# DinB (*Mucilaginibacter*): minibinder design notes

Target, damage-inducible protein DinB from *Mucilaginibacter*: MTKAYFKQLFEYDKWASDLLMEKFEKQFPQNPRIYELFSHLISTQRIWLDRILGIPQSVERFQDRLPEEMKGDLENYHLAWMEFIDQLQPGDFDRVVSYVHPNGTPYNERLVDIMAHVVNHGTHHRGNLVVLMKEEGFVIPTLDMIFYVREK
Starting binder, 90 residues: GPPLFSHDGRPMLPPLQLEAPDGRPASVLIRARDDGRFNVTYRIAGDASARRLSLTLDELGAFVAEFRVSPEARRLYDEFLDEWPEARAQ

Predicted structure:
């Protein structure tokens, strides 16, 4: 139940980001904040996975990325997340992940809450991205999860 | 117009589409730093990966001069530089 539901949430997260990335491939946005926010969304997925795995942070929070790097990283980090989720056992979702924030503060959070945060963070920033992209005249389909669910 | 600035308030360009001396297209992302340098991330079409540089203003000028720059890309770059010197002068 929990594993399958989180796989669906991460698949939705990827699907929604792909729709925005497709717009980048057809026409480059002019507002640099769009690139910064999309890159931040992508970086956050990897940073949280690094923290869960207990390895050094491998990317910057606001990493400079060219559009082709965005596309590649989005795909690769999604695959890494799906592989990670596939290996989880039912008890793992309540496992406490310990990490130290760059400001030095230690945190202890349940894996399930971190996973929910990654998906919610993606949705939050895509909302900001849609607003900025529409200001430049992009036509963007609705990214609401219920439409993803209906299309399955 | 708004907003040509990164999350930390520094001027940033959208990726510029330039042409390398050999005619291959290049994508070039330039971001100003608070220490007076510029982060440049660029890729020439056909290369396997992007390259990353940390350049001074003079080095940035020399770097960009190696490319053929369309009038539109030149305008964006010049506007970026005008924003940067004025912000730093304060």
């Amino acid at each position: 139940m929990t594993k399958a539901y989180f796989k669906q949430l991460f698949e939705y997260d990827k699907w929604a980001s792909d729709l925005l990335m497709e717009k980048f491939e057809k026409q480059f946005p002019q507002n640099p904040r769009i690139y910064e926010l999309f890159s931040h969304l992508i970086s956050t997925q990897r940073i949280w996975l690094d923290r869960i795995l207990g390895i050094p942070q491998s990317v910057e929070r606001f990493q400079d990325r060219l559009p082709e790097e965005m596309k590649g990283d989005l795909e690769n980090y999604h695959l890494a997340w799906m592989e990670f989720i596939d290996q989880l056992q039912p008890g793992d979702f309540d496992r406490v992940v310990s990490y130290v924030h760059p400001n030095g503060t230690p945190y202890n959070e349940r894996l399930v809450d971190i996973m929910a945060h990654v998906v919610n963070h993606g949705t939050h920033h895509r909302g900001n991205l849609v607003v900025l992209m529409k200001e430049e005249g992009f036509v963007i389909p609705t990214l609401d999860m219920i439409f993803y669910v209906r299309e399955k | 117009g708004p907003p040509l600035f990164s999350h930390d308030g520094r001027p940033m360009l959208p990726p510029l589409q330039l042409e390398a001396p050999d005619g291959r297209p290049a994508s070039v992302l330039i971001r100003a730093r608070d220490d007076g340098r510029f982060n440049v991330t660029y890729r020439i079409a056909g290369d396997a990966s992007a390259r990353r540089l940390s350049l001074t203003l003079d080095e940035l000028g020399a770097f960009v001069a190696e490319f053929r720059v369309s009038p539109e890309a030149r305008r964006l770059y010049d506007e970026f530089l005008d924003e940067w010197p004025e912000a730093r002068a304060q």

Structures and outcomes here are all computed; nothing has been tested at the bench.

## Strands 2 and 3, facing E68

Round 1. Here's my read on F5V/S6D/S27R: probably a gain in affinity. All three edits are carried forward. S27, on the binder's strand 2, is a small polar residue resting against the target's L66. R27 reaches further, covering F28 and L66 and forming a salt bridge with the target's E68. That new charge pairing is the likeliest source of the gain, though the edits are not tested apart. In the N-terminal loop, V5 makes slight contact with the target's P32 and R33, where F5 has no lasting contact. D6 is a less comfortable arrival, since it puts a negative charge near the target's E36.

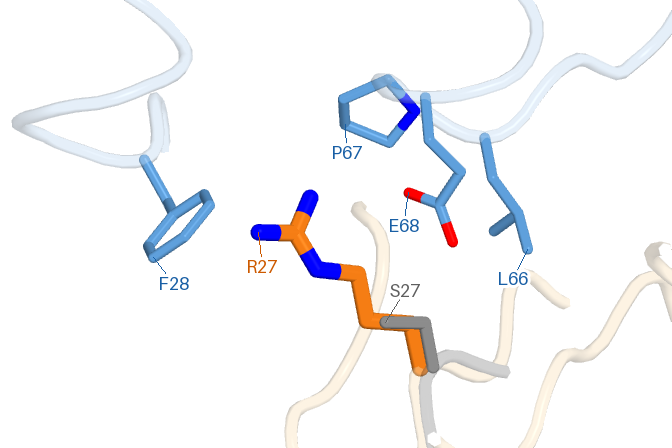
S27R in the binder, with the old side chain in gray, the new one in orange and the target's F28, L66, P67 and E68 in blue. Here and below, any dashes link polar atoms that lie close in one sampled model; the discussion ignores those that don't recur across predictions.

Round 2. M12Y/R27E/R43E in the binder, when compared with the best design so far, is predicted to produce far looser binding. None of it is kept. R27 and R43 sit on neighboring strands, and both form salt bridges with the target's E68. Glutamate at both positions replaces two attractions with two negative charges facing another, which probably explains much of the drop. M12, in a loop, lies against the target's P32, and tyrosine there is bulkier. The model doesn't settle on a reliable way for this variant to dock, so its new contacts can't be read.

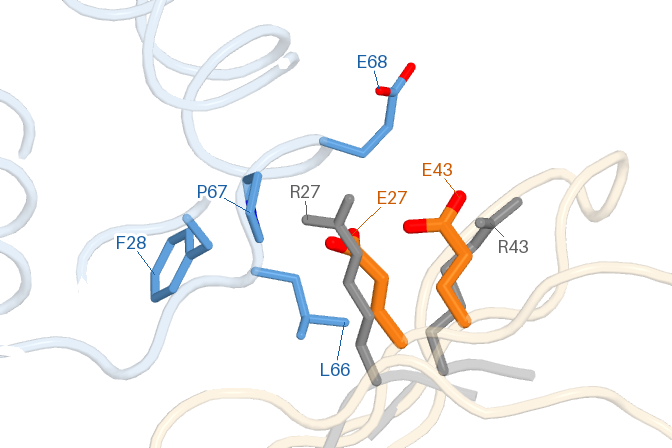
R27E and R43E in the binder, near the target's F28, L66, P67 and E68.

Round 3. Predicted binding affinity following R27K/L29Y/R52L turns out much lower. The best design so far stands. K27 keeps the salt bridge with the target's E68 but loses its packing on F28. Y29 trades L29's contact with D64 for packing on L66, P67 and E68, plus a hydrogen bond to E68. On strand 4, R52 uses its side chain to hydrogen-bond the backbone of the target's D64 and also pairs with E69. L52 loses both, packing instead on P32, Y35 and D64. Losing that positive charge beside E69 is a plausible cost, but the whole binder also docks differently, so no single edit can be blamed.

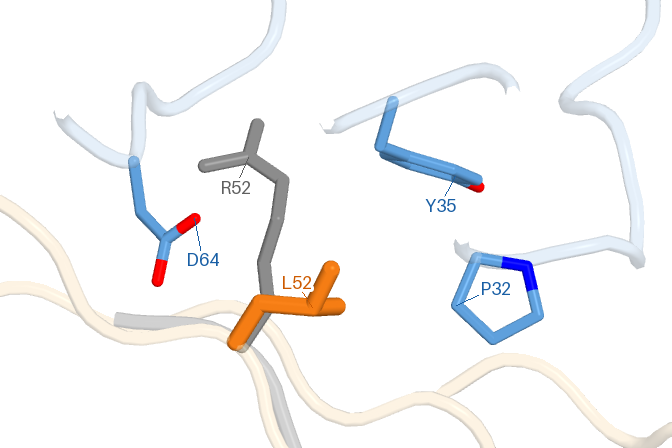
R52L in the binder, with the old binder laid onto the new pose, near the target's P32, Y35 and D64.

Round 4. Binder with L29E/R43L: predicted to be a far weaker hit than the best design so far. It is dropped. L29, in the middle of strand 2, packs on the target's D64, so E29 would bring a negative charge to a negative residue. R43L also removes the salt bridge with E68. Both changes make the binder's surface less suited to an acidic patch, which probably accounts for the loss. The docked position is too uncertain to show what the new side chains do.

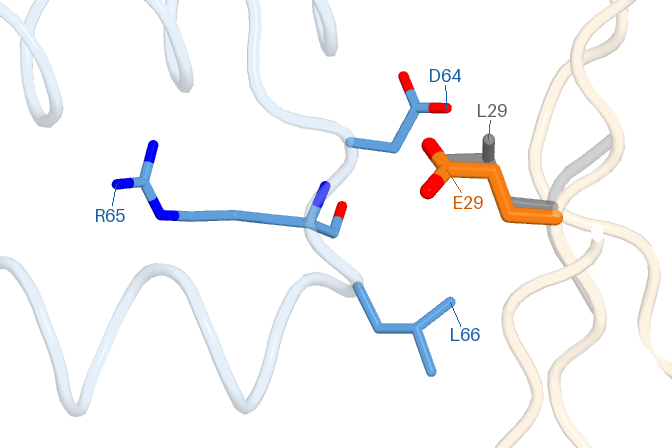
L29E in the binder, laid onto the earlier design's pose, near the target's D64, R65 and L66.

## Strand 4 and the loop at L66

Round 5. log: mut=T41L/R52M/L76I vs ref=the best design so far -> predicted worse. The edits are not adopted. On strand 3, L41 spreads from the target's L66 onto D64 and R65 as well, so this position gains contact. M52 has no lasting contact, giving up R52's hydrogen bond to the D64 backbone and its salt bridge with E69. R43 also loses its hold on E68, while R27 gains packing there. I76, on helix 2, only brushes Q30. The extra greasy contact probably doesn't make up for the lost charge pairing.

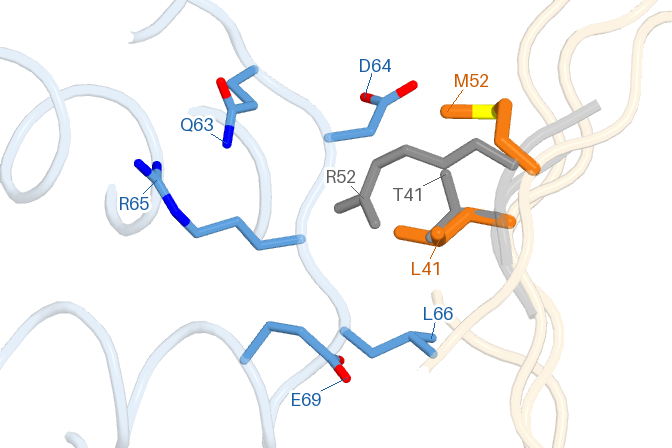
T41L and R52M in the binder, near the target's Q63, D64, R65, L66 and E69.

## The N-terminal loop and R31

Round 6. Relative to the best design so far, L4M/Q17M/R31I/Y42F is predicted to make the interaction with the target much weaker. The reference doesn't change. Before the edits, L4 lightly touches the target's Q30 and P32, Q17 touches F28, and Y42 touches L66. R31, on strand 2, does more, forming a salt bridge with D64. Isoleucine can't carry that charge, and this is the clearest chemical loss of the four. The model finds no dependable pose, so the contributions can't be separated.

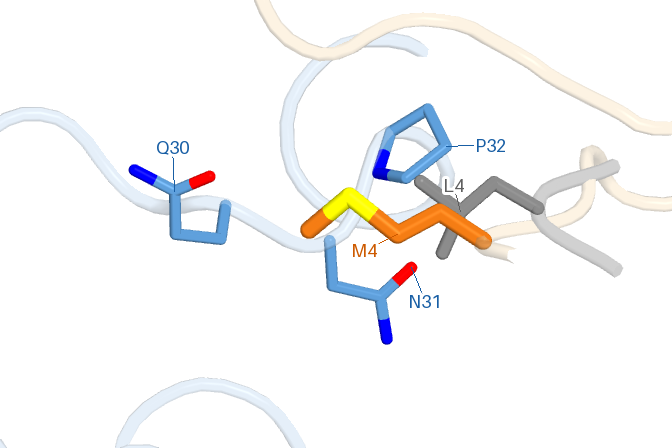
L4M in the binder, near the target's Q30, N31 and P32.

Round 7. Here's my read on L4I/R31F/R43M: probably a large loss in affinity. The best design so far remains in place. L4I keeps a greasy side chain of similar size near the target's P32. The other two edits each remove a positive charge: R31 pairs with D64, and R43 with E68. Phenylalanine and methionine can still pack, but neither can form a salt bridge, so weaker attraction to the acidic residues is a reasonable inference. Again, the predicted docking is too unsure to give new contacts.

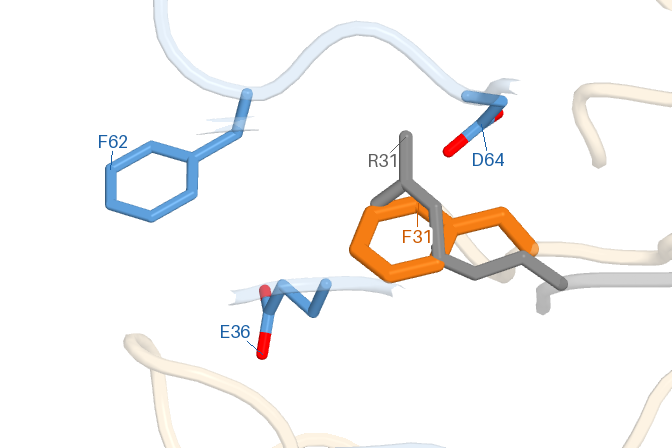
R31F in the binder, near the target's E36, F62 and D64.

## P14, strand 4 and the D64 loop

Round 8. P14T/R52K/L76Y in the binder, when compared with the best design so far, is predicted to produce looser binding. It goes no further. P14 packs on the target's Q30, P32 and Y35. T14 holds P32 and Y35, adds F28, and its side chain hydrogen-bonds the backbone of P29 and Q30. Y76 gains packing on Q30. K52, though, merely grazes D64, without R52's hydrogen bond or its salt bridge with E69, and A50 loses its contact with E69 too. Lysine keeps the positive charge, so the likelier problem is that it no longer engages these partners.

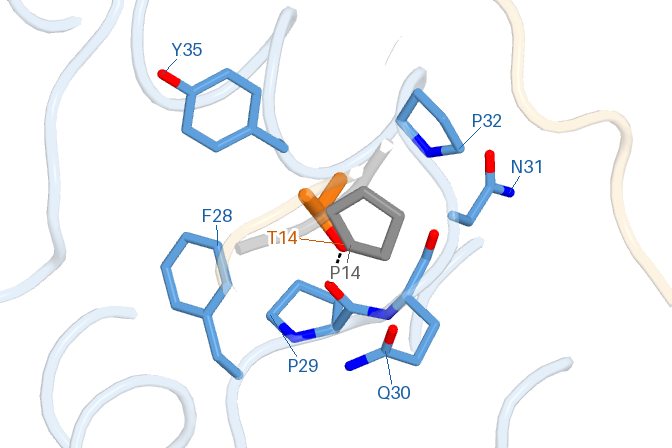
P14T in the binder, near the target's F28, P29, Q30, N31, P32 and Y35.

Round 9. Predicted binding affinity following L29I/R31Q turns out much lower. Neither edit is kept. L29I is a modest change of shape at a residue packed on the target's D64. R31Q is a change of charge: glutamine is polar and can hydrogen-bond, but it can't form R31's salt bridge with D64. That loss is the more obvious suspect, though the two edits are never separated and the variant has no trustworthy pose.

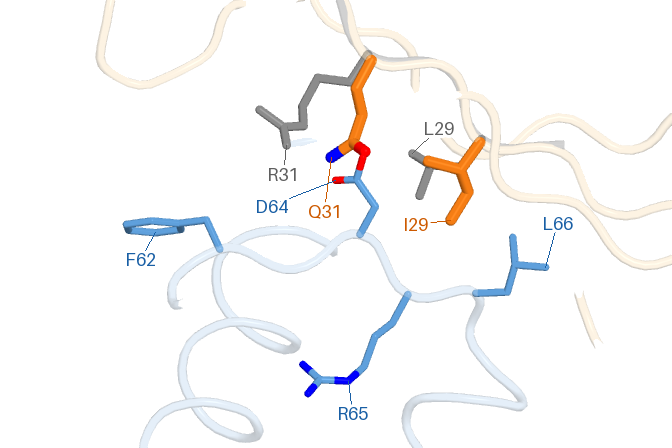
R31Q and L29I in the binder, laid onto the earlier design's pose, near the target's F62, D64, R65 and L66.

## The end of helix 2

Round 10. Binder with P85R/A87K: predicted to be a stronger hit than the best design so far. Both edits are carried forward. They sit near the binder's C-terminus, and neither the old nor the new side chains touch the target. The contacts therefore don't explain the gain. One possibility is that two added positive charges help at a distance, since the target's contact surface is rich in acidic residues.

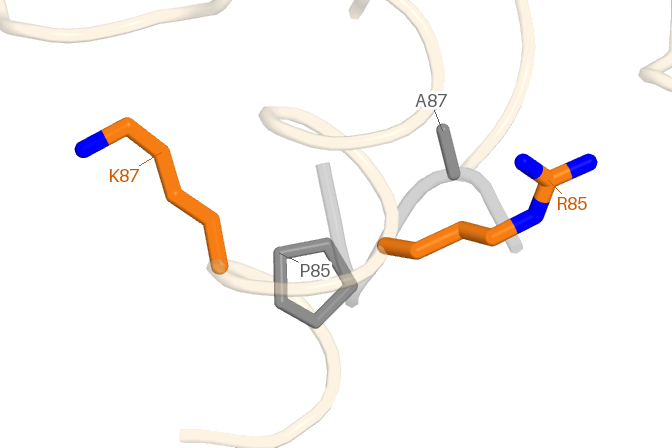
P85R and A87K in the binder, with no target residue close enough to be drawn.

## The loops along P32 and E36

Round 11. log: mut=L13Y/L29Y/Y42F vs ref=the best design so far -> predicted far worse. The edits are left out. Y13 looks productive by itself: its side chain hydrogen-bonds the backbone of the target's P29 and packs on P29, Q30, P32 and Y35, where L13 has no steady contact. Y29 adds Y35 to its contact with D64, and F42 touches L66 as lightly as Y42 does. Yet the binder shifts, with P2 leaving N31 and L4 leaving P32, while V5, P11 and P14 pick up new packing. Two bulky aromatic rings may be forcing that move.

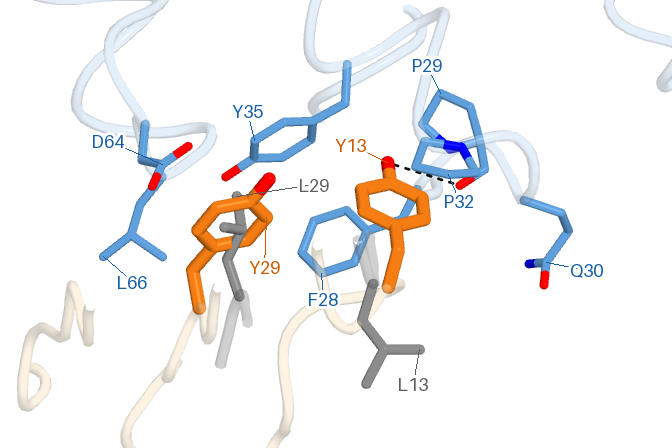
L13Y and L29Y in the binder, near the target's F28, P29, Q30, P32, Y35, D64 and L66.

Round 12. Relative to the best design so far, H7Y/V28A/R43M/E66Q is predicted to make the interaction with the target stronger. All four edits are carried forward. Y7 keeps the loop's backbone hydrogen bond to the target's E36 but loses H7's side-chain hydrogen bond and its packing on E36 and F62. M43 still packs on E68 without the salt bridge. A28 brushes L66, and Q66, on helix 1, stays clear of the target. On paper this is a net loss of contacts, so they don't explain the improvement.

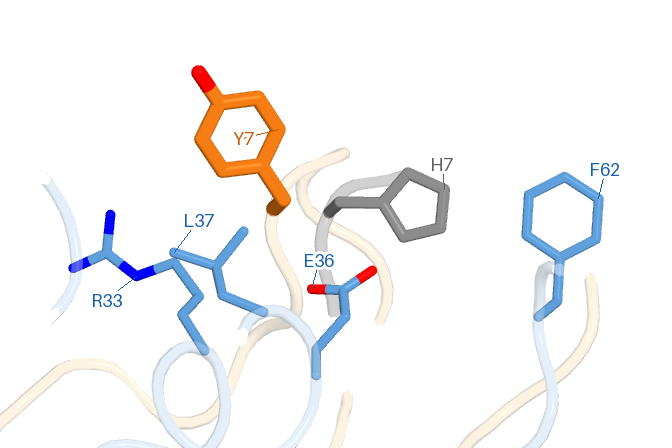
H7Y in the binder, near the target's R33, E36, L37 and F62.

## R31 and the N-terminal loop again

Round 13. Here's my read on R31N/E72D: probably a large loss in affinity. The best design so far is unchanged. R31 now pairs with both E36 and D64 on the target and packs on D64. N31 is shorter and uncharged, and keeps only a hydrogen bond to D64. Losing both salt bridges is the likely main cost. E72, on helix 2, just reaches the target's Q30, and the shorter D72 does not.

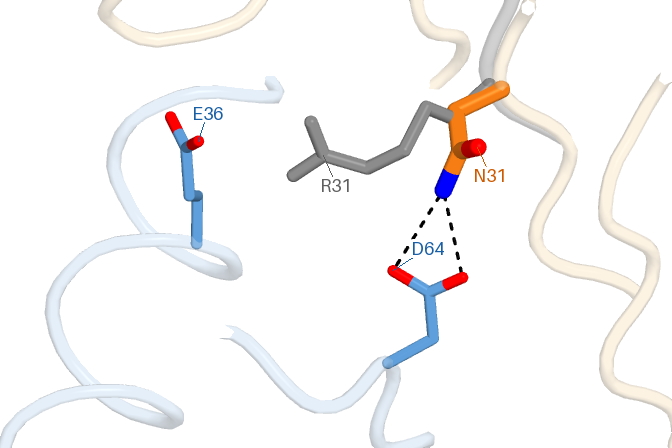
R31N in the binder, near the target's E36 and D64.

Round 14. V5R/Y7R/M43R/E79A in the binder, when compared with the best design so far, is predicted to produce looser binding. It is set aside. R7 keeps the backbone hydrogen bond to the target's E36 and adds packing and a salt bridge there. R43 regains its salt bridge with E68. Against that, R31 loses its pairing with E36, perhaps because R7 now competes for the same charge. R5 lies close to the target's R33, another positive residue. A79 touches nothing.

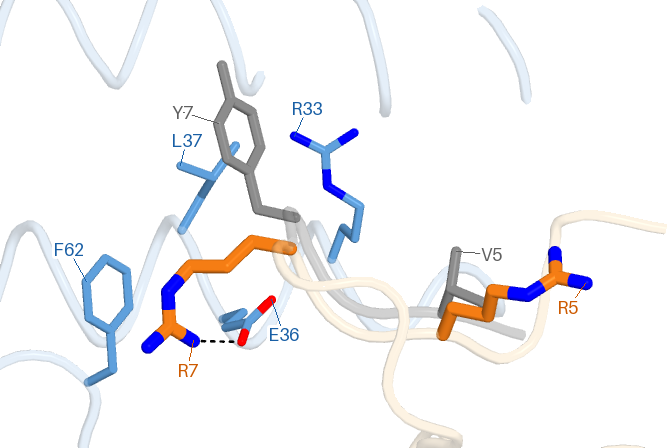
Y7R and V5R in the binder, near the target's R33, E36, L37 and F62.

Round 15. Predicted binding affinity following L4H/L13I/A50V/E72I turns out much lower. The design carries on without them. H4 hydrogen-bonds the target's N31 and packs on N31 and P32, V50 adds L66 to its contact with E69, and Y7 gains F62. I13 touches P32 as lightly as L13 does, and I72 loses a faint contact with Q30. The clearest cost is P2, which lets go of Q30 and N31. That seems too little to explain so large a drop.

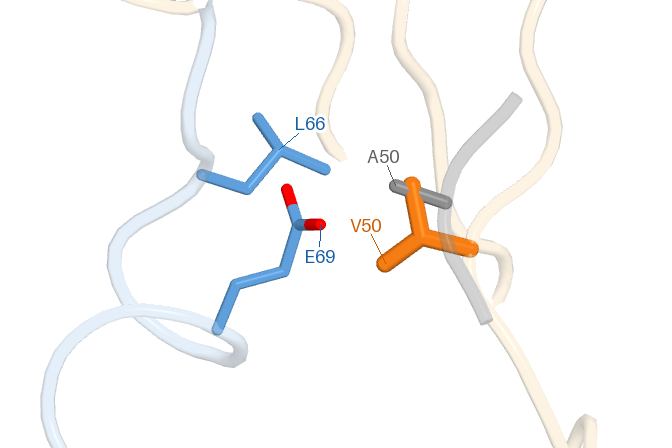
A50V in the binder, near the target's L66 and E69.

Round 16. Binder with P2R/V5Y: predicted to be a far weaker hit than the best design so far. Neither edit is taken up. P2 packs on the target's Q30 and N31, while R2, long and charged, finds no steady partner. Y5 gains a backbone hydrogen bond to R33, and R31 loses its packing on D64. The lost packing at both sites probably outweighs the one new bond.

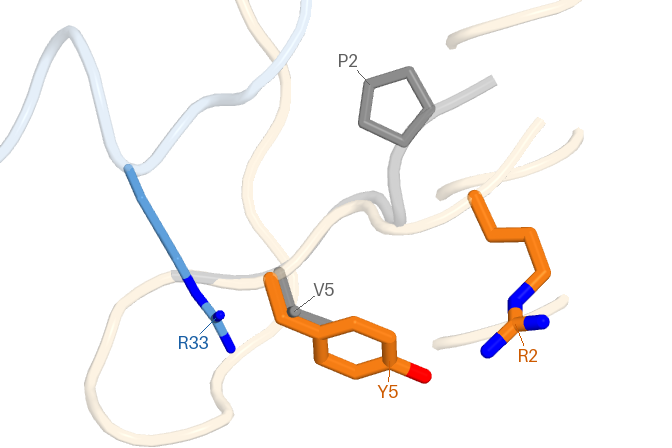
P2R and V5Y in the binder, with the old binder laid onto the new pose, near the target's R33.

## The resulting design

The best design overall is the one from round 12. It carries F5V/S6D/H7Y/S27R/V28A/R43M/E66Q/P85R/A87K and is predicted to bind far better than the starting binder.

Final binder: GPPLVDYDGRPMLPPLQLEAPDGRPARALIRARDDGRFNVTYMIAGDASARRLSLTLDELGAFVAQFRVSPEARRLYDEFLDEWREKRAQ

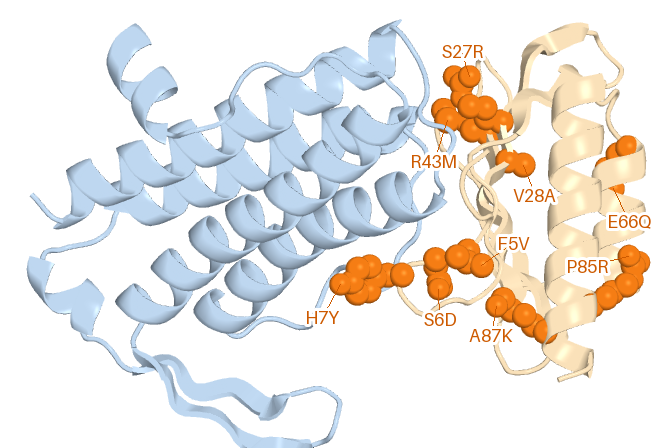
The whole final complex, with the target in pale blue, the binder in pale orange and the side chains that differ from the start as orange spheres.

## What this target wants from a binder

The predictions favor positive side chains facing the target's acidic residues. R31 is the steadiest example, pairing with D64 and E36: isoleucine, phenylalanine, glutamine and asparagine all appear there only in rounds that score far worse. R52 serves D64 and E69, and lysine, leucine and methionine each coincide with a loss. R27 arrives with a gain and reaches E68. Since other edits are always present, these are strong hints, not proofs.

Position 43 is more forgiving. Methionine appears in both a losing and a winning round, and restoring arginine later doesn't rescue its round. More salt bridges don't automatically mean a better prediction.

Along P32, Y35 and Q30, the favored surface is compact and mostly nonpolar: P2, L4, M12, P14 and P15. L29, against D64, also seems best left alone, as tyrosine, glutamate and isoleucine all come with large losses. At position 7, tyrosine is favored over histidine and arginine only as part of mixed rounds.

What to avoid is negative charge facing D64 or E68, and bulky additions that may shift the binder. D6, near E36, remains a questionable feature of the final design: it came in with a winning round, but its own effect is unknown.